# Designing a nanobody against a DUF1476 protein

A helical surface crowded with glutamate, lysine and arginine poses an awkward chemical problem. Charged groups are comfortable in water, and a binder that covers them has to offer something in return. The scattered hydrophobic side chains are easier to bury, but only with a partner of matching shape. Our target, a DUF1476 domain-containing protein from Alphaproteobacteria, presents this mixture.

Target sequence: MTTFDKREEGFERKFALDEEQKFKAEARRSKLLGLWVADKLGLSGDAAAAYAKEVVVADLEEAGDADVVRKVTKDLADKGITLPETELRAKMTELYAQAVQEVKAGI

The binder is a 120-residue nanobody, with three variable loops (CDR1 to CDR3) on a conserved framework.

Starting sequence: EVQLVESGGGLVQPGGSLRLSCTTSTSRFPFMTAGWYRQAPGKQRELVASITSGGSTNYADSMKGRFTISRDNARNTVFLEMNNLTTEDTAVYYCNADAKINGVSLGLYWGQGTQVTVSS

Predicted complex (target, then binder):
């Protein structure tokens, strides 16, 4: 291992952590969103935690957030709650910022 | 909908080998922890092996040296190579993929399982 290789490895590890941190932040954001939606659905305790995991699972089906938006909108509508997509996406942006802070803090 | 599809199970004689594969439909697989679990009749599901996104492996003590977990992130696939099988290895084998953040599972996907039967 040379000094040059060590420098390139350091950049690649930082870049890889940035990509992994983005994945972690997206998953964390969806957990936070799931908890927020669970409260609107009247779920608490273990039921709220289970719902949040369902939202994370939906987020991981493909890149982007289309599956999450679809799931959350349907689940709320099934309970007679209309949440406009623009308001949902604004909340998701807010929660993503929170998730980034939490992932970087190691929590 | 993310799907995990196991293959490679079947009937094998004691001392034989099998290679299980599990292919996932998500492009997010490279960032997930993958694992193989098994459930024998009348027993609880138990860890066989897991592999992190960075390639670190963990094996249950009874599988050490006989089983090898590996992954191919380009093909969204995790493998379990099983050697020197005994009748005690007879079980349904499940793969999973887990989004872990600092050791905390945020979301799990499970396959439907593939039967491995070790019988003379």

Residues are numbered sequentially along each chain, with no antibody numbering scheme. All structures and binding effects here are computed predictions, and none is an experimental finding. Each mutant is made from the best design so far and compared with it. At first that is the starting nanobody, which cannot be placed on the target with confidence.

1. What does I101W do in the binder's CDR3? It trades a branched aliphatic side chain for a large aromatic one, at a position with no known target partners. Prediction: The mutation is predicted to be deleterious. The mutant's placement is also uncertain, so no particular clash can be blamed, and isoleucine stays.

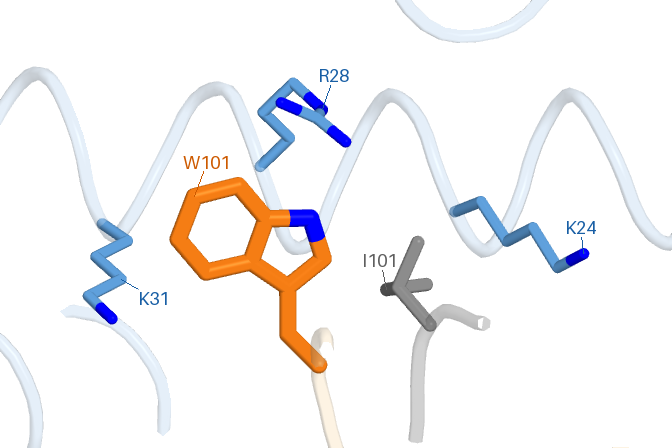
The binder's I101W near target K24, R28 and K31, with the old side chain gray, the new one orange and target residues blue, as in all the close-ups. Dashes in these pictures mark polar contacts in a single prediction; the discussion ignores those that don't recur across predictions.

2. How does tryptophan fare further along CDR3, in L106W? The contacts of the original leucine are likewise unresolved. Prediction: This change is predicted to be neutral. The indole ring offers more surface to bury, but the binder still finds no reliable orientation, and the starting design remains the reference.

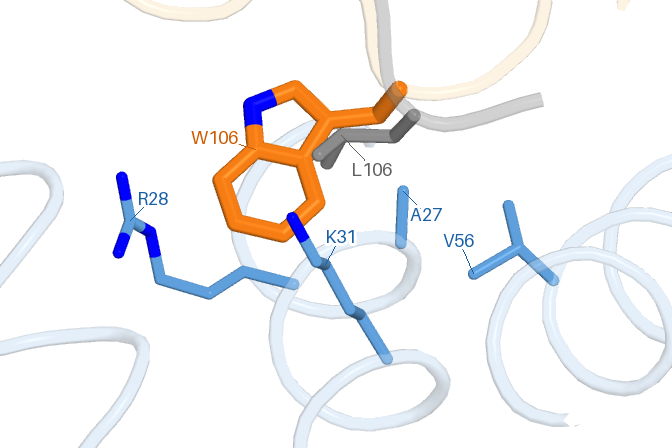
L106W on the binder, shown with target A27, R28, K31 and V56.

3. What happens with F31S in CDR1? A small hydroxyl-bearing side chain replaces a phenyl ring whose partners cannot yet be assigned. Prediction: Serine is predicted to be deleterious and is dropped. Losing hydrophobic surface is a plausible cause, though the complex is too uncertain to confirm it.

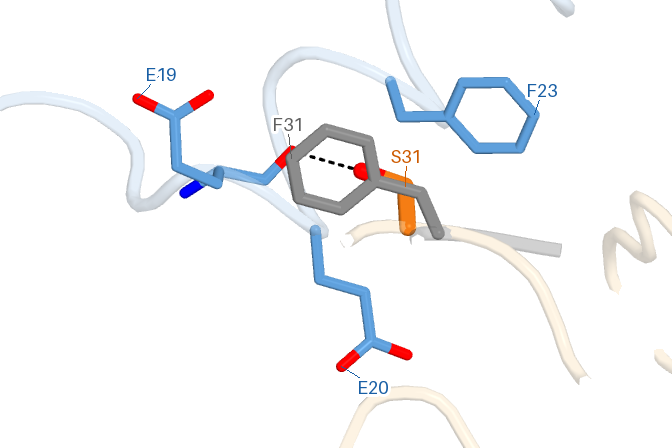
Binder mutation F31S beside target E19, E20 and F23.

4. What about S105L, which makes CDR3 more hydrophobic? There is no dependable picture of what the binder's serine touches. Prediction: The effect is predicted to be deleterious. The binding mode stays unresolved and offers no explanation, so the serine is retained.

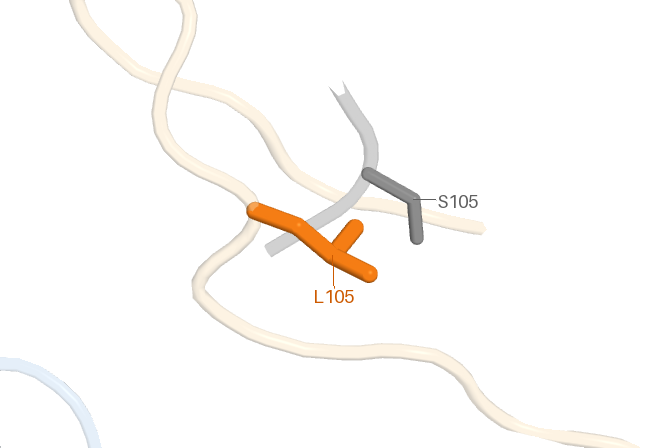
S105L, with the old binder laid onto the new pose and no target residue close enough to draw.

5. How does the binder respond to R28T? This shortens a CDR1 side chain of unknown contacts and removes its positive charge. Prediction: Threonine is predicted to be deleterious. Arginine's reach or charge may matter, but that is a guess while neither version docks convincingly. The arginine stays.

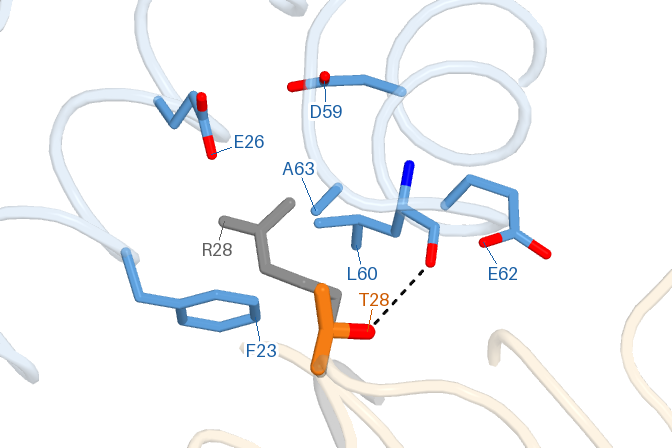
The binder's R28T among target F23, E26, D59, L60, E62 and A63.

6. What does F31I do? Here the binder's phenylalanine, still without assigned partners, gives way to a hydrophobic but non-aromatic residue. Prediction: Like serine, isoleucine is predicted to be deleterious and is discarded. The two results suggest that ring size or shape matters beyond hydrophobicity, although this mutant has no trustworthy placement either.

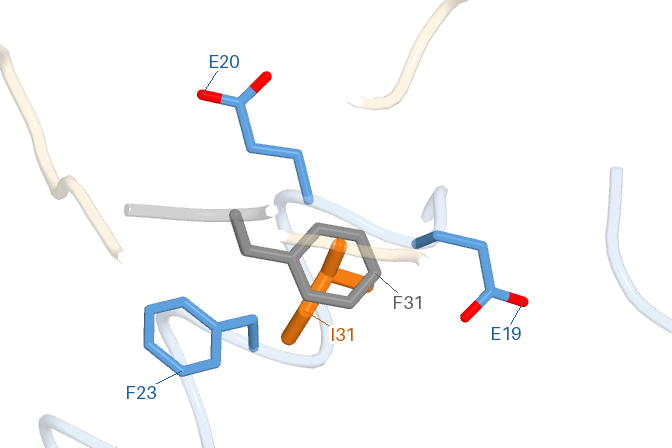
F31I on the binder, with target E19, E20 and F23.

7. What follows from A99V, near the start of CDR3? It adds two methyl groups to an alanine whose position against the target is undetermined. Prediction: The mutation is predicted to be strongly beneficial. The nanobody now adopts a confident pose, with its V99 resting against target F23. A compact, branched side chain probably fills space beside the ring that alanine cannot reach. The A99V mutant becomes the best design so far.

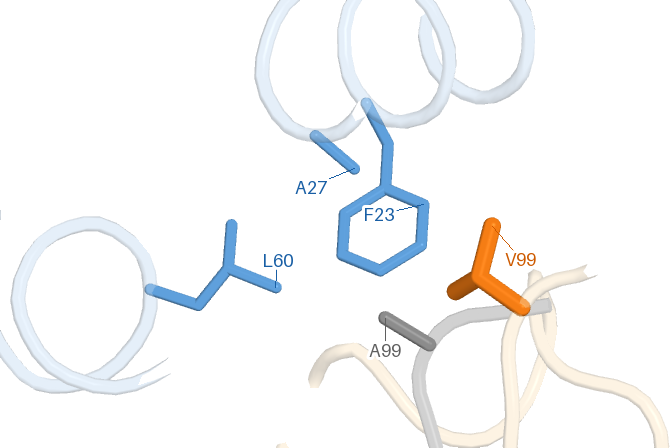
Binder mutation A99V with target F23, A27 and L60.

8. What is the effect of G107Q? The binder's glycine, in CDR3, only grazes target K53. Prediction: Glutamine is predicted to be neutral. It makes a hydrogen bond to K53 through its backbone, a part that glycine also has, so the added side chain may contribute little. The mutation is not kept.

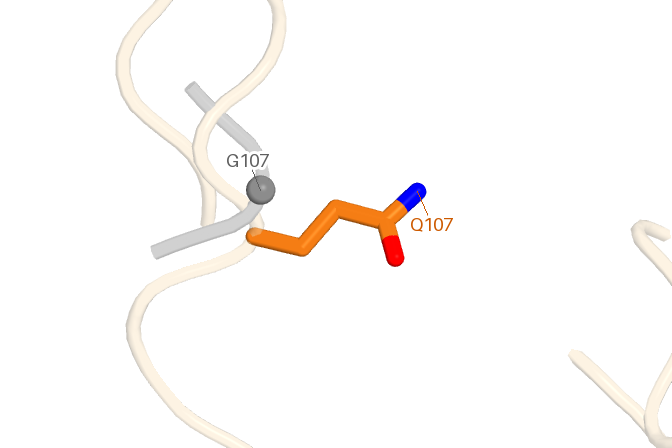
The binder's G107Q, with no target residue near enough to be drawn.

9. What happens when N102Q lengthens a CDR3 amide by one carbon? The binder's asparagine hydrogen-bonds to target R28. Prediction: The longer side chain is predicted to be neutral. It instead lies against I107, the target's last residue, and hydrogen-bonds to its backbone. One polar contact seems to substitute for another, and the design keeps asparagine.

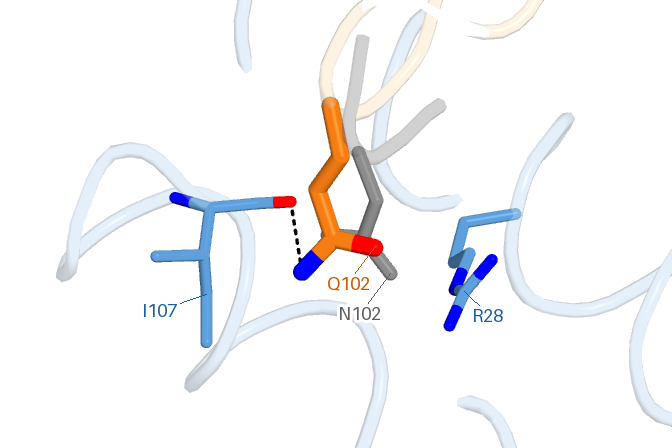
N102Q on the binder, alongside target R28 and I107.

10. And N102D? It puts a negative charge on the binder where asparagine hydrogen-bonds to target R28. Prediction: This too is predicted to be neutral. Aspartate forms a salt bridge with that arginine, but the cost of drawing charged groups away from water may cancel their attraction. A99V remains the only mutation carried forward.

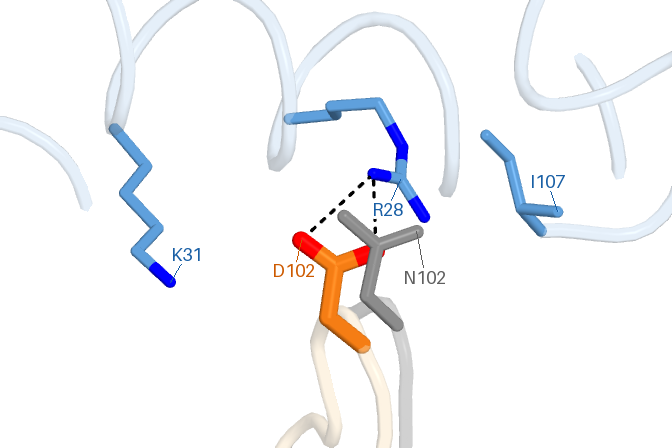
Binder mutation N102D near target R28, K31 and I107.

11. What does Y109V do at the end of CDR3? The binder's tyrosine makes only glancing contact with target V57, L60 and E61. Prediction: Valine is predicted to be beneficial. It packs against target V57, and the pose shifts. Binder V2 now meets target L60, the backbone of binder E1 hydrogen-bonds to target E61, and binder T26 hydrogen-bonds to the backbone of target L60. In exchange, binder I101 loses its packing with target K31, as does binder L108 with target V56. The bulky tyrosine may have kept the nanobody's N-terminus from settling onto the target. A99V/Y109V is now the best design so far.

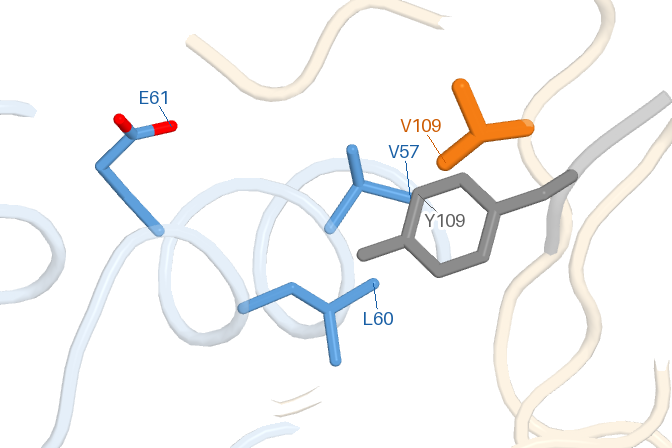
The binder's Y109V with target V57, L60 and E61.

12. How does R28L fare in this pose? The binder's arginine lies against target F23, L60, E62 and A63, forms a salt bridge with E26 and hydrogen-bonds to the backbone of E62. Prediction: The substitution is predicted to be strongly deleterious. Leucine still packs against target F23, L60 and E62, but both polar interactions are gone, along with the A63 contact. The site appears to need a long chain with a charged, hydrogen-bonding tip, which would also fit the threonine result. Arginine is retained.

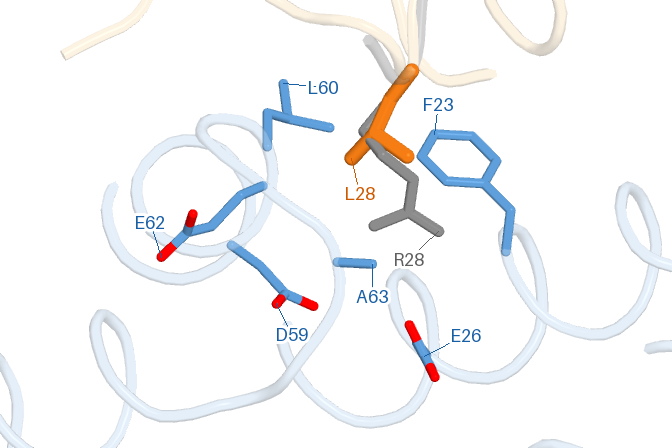
R28L on the binder, surrounded by target F23, E26, D59, L60, E62 and A63.

13. What comes of L108I, a swap between isomers in CDR3? The binder's leucine only brushes target V57. Prediction: The swap is predicted to be beneficial. Isoleucine touches V57 just as lightly, so the contacts do not explain the gain. Branching closer to the backbone might steady the loop. The best design so far becomes A99V/L108I/Y109V.

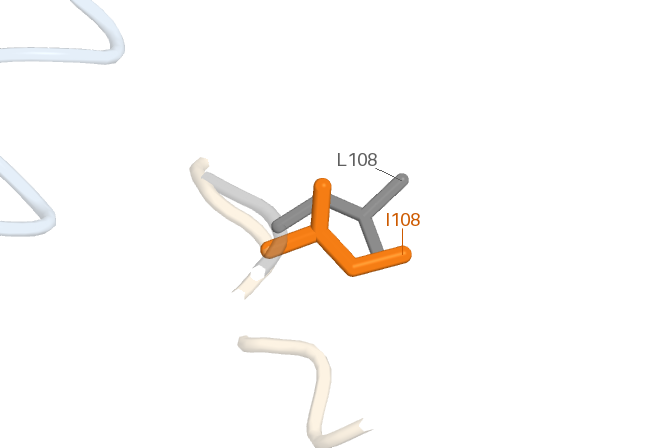
Binder mutation L108I, with no target residue within drawing range.

14. What does trimming one carbon with I101V do? The binder's isoleucine packs against target K24 and R28. Prediction: Valine is predicted to be neutral. It keeps the K24 contact and gives up the one with R28, which suggests that the latter adds little. Given the tentative tryptophan result, this position may suit modest aliphatic side chains. Isoleucine stays.

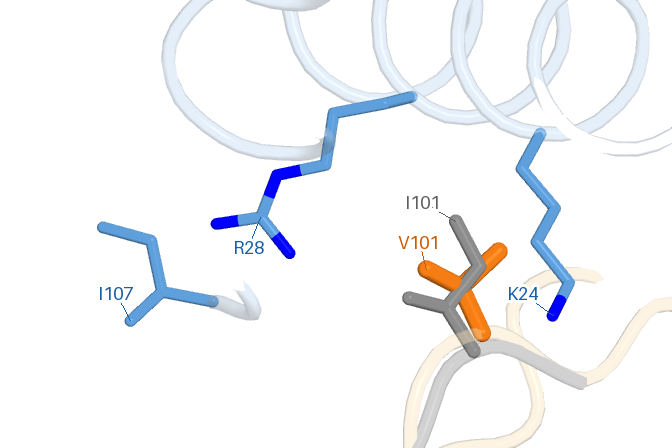
The binder's I101V beside target K24, R28 and I107.

15. How about A34P, which restricts the backbone at the end of CDR1? The binder's alanine has no persistent contact with the target. Prediction: Proline is predicted to be neutral. It makes no lasting contact either, and any local change apparently matters little to the interface. It is not adopted.

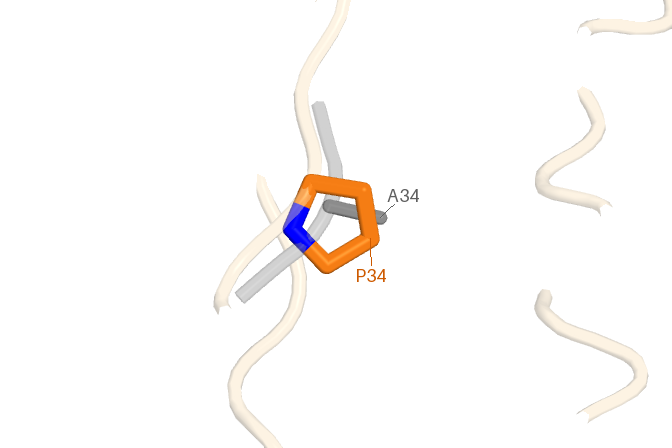
A34P on the binder, where no target residue lies close enough to show.

16. What happens with G107K? In the current pose, the binder's glycine sits in faint contact with target K53, V56 and V57. Prediction: Lysine is predicted to be strongly deleterious. It only skims K53, and packing is lost elsewhere: binder R28 and M32 part from target L60, and binder V109 from target V57. Uncharged glutamine is tolerated here, so repulsion from target K53 is a reasonable suspect. That comparison comes from before the pose shift, however, so crowding is also possible. Glycine stays.

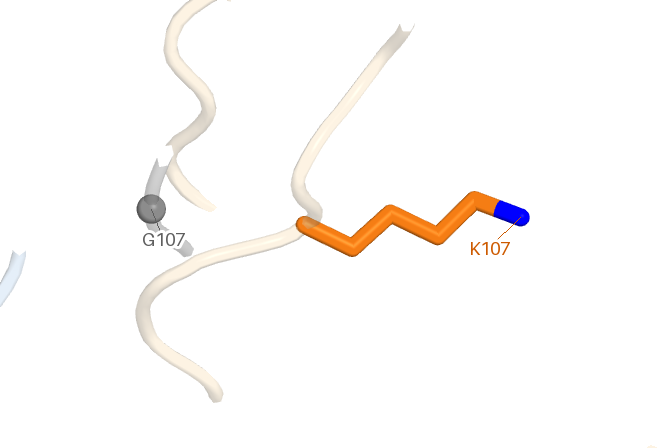
G107K, with the old binder laid onto the new pose and no target residue near enough to draw.

The best design overall is A99V/L108I/Y109V. It is predicted to bind far better than the starting nanobody, through a confidently modelled interface.

Final sequence: EVQLVESGGGLVQPGGSLRLSCTTSTSRFPFMTAGWYRQAPGKQRELVASITSGGSTNYADSMKGRFTISRDNARNTVFLEMNNLTTEDTAVYYCNADVKINGVSLGIVWGQGTQVTVSS

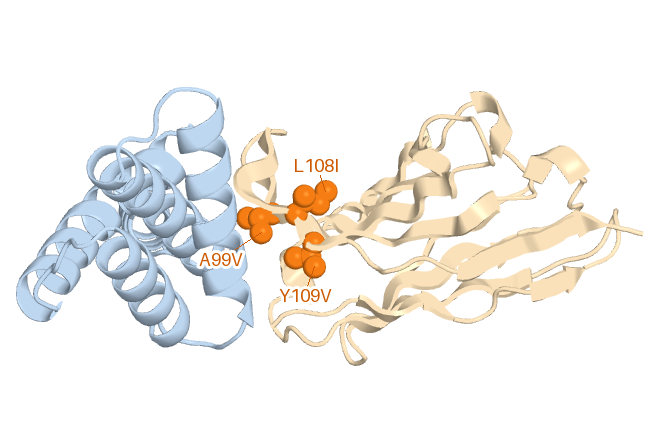
The whole final complex, with the target pale blue, the binder pale orange and side chains that differ from the start shown as orange spheres.

So what does this target want from a binder? The predictions favor compact hydrophobic side chains over the patch formed by target F23, V56, V57 and L60. Binder V99 packs against F23, V56 and L60, while binder V109 covers V57. Isoleucine is preferred to leucine at binder position 108, for reasons that remain unclear. The binder's M32 adds packing on F23 and L60, its F31 meets target E19, E20 and F23, and its L106 lies against target A27, K31 and V56. Those three binder positions are hydrophobic in the final model, with tentative support for keeping the ring at 31.

Among the polar contacts, the predictions most clearly favor arginine at binder position 28, which both packs on the patch and pairs with target E26. Binder T26 hydrogen-bonds to the backbone of target L60, binder S53 to target E20, and binder V2 rests on target L60 and E61. The tip of CDR3 is more forgiving, accepting isoleucine or valine at 101 and asparagine, glutamine or aspartate at 102.

The predictions argue against removing the binder's R28, placing lysine at its position 107 or keeping a bulky tyrosine at 109. With less certainty, they also disfavor tryptophan at 101, leucine at 105, and serine or isoleucine at 31.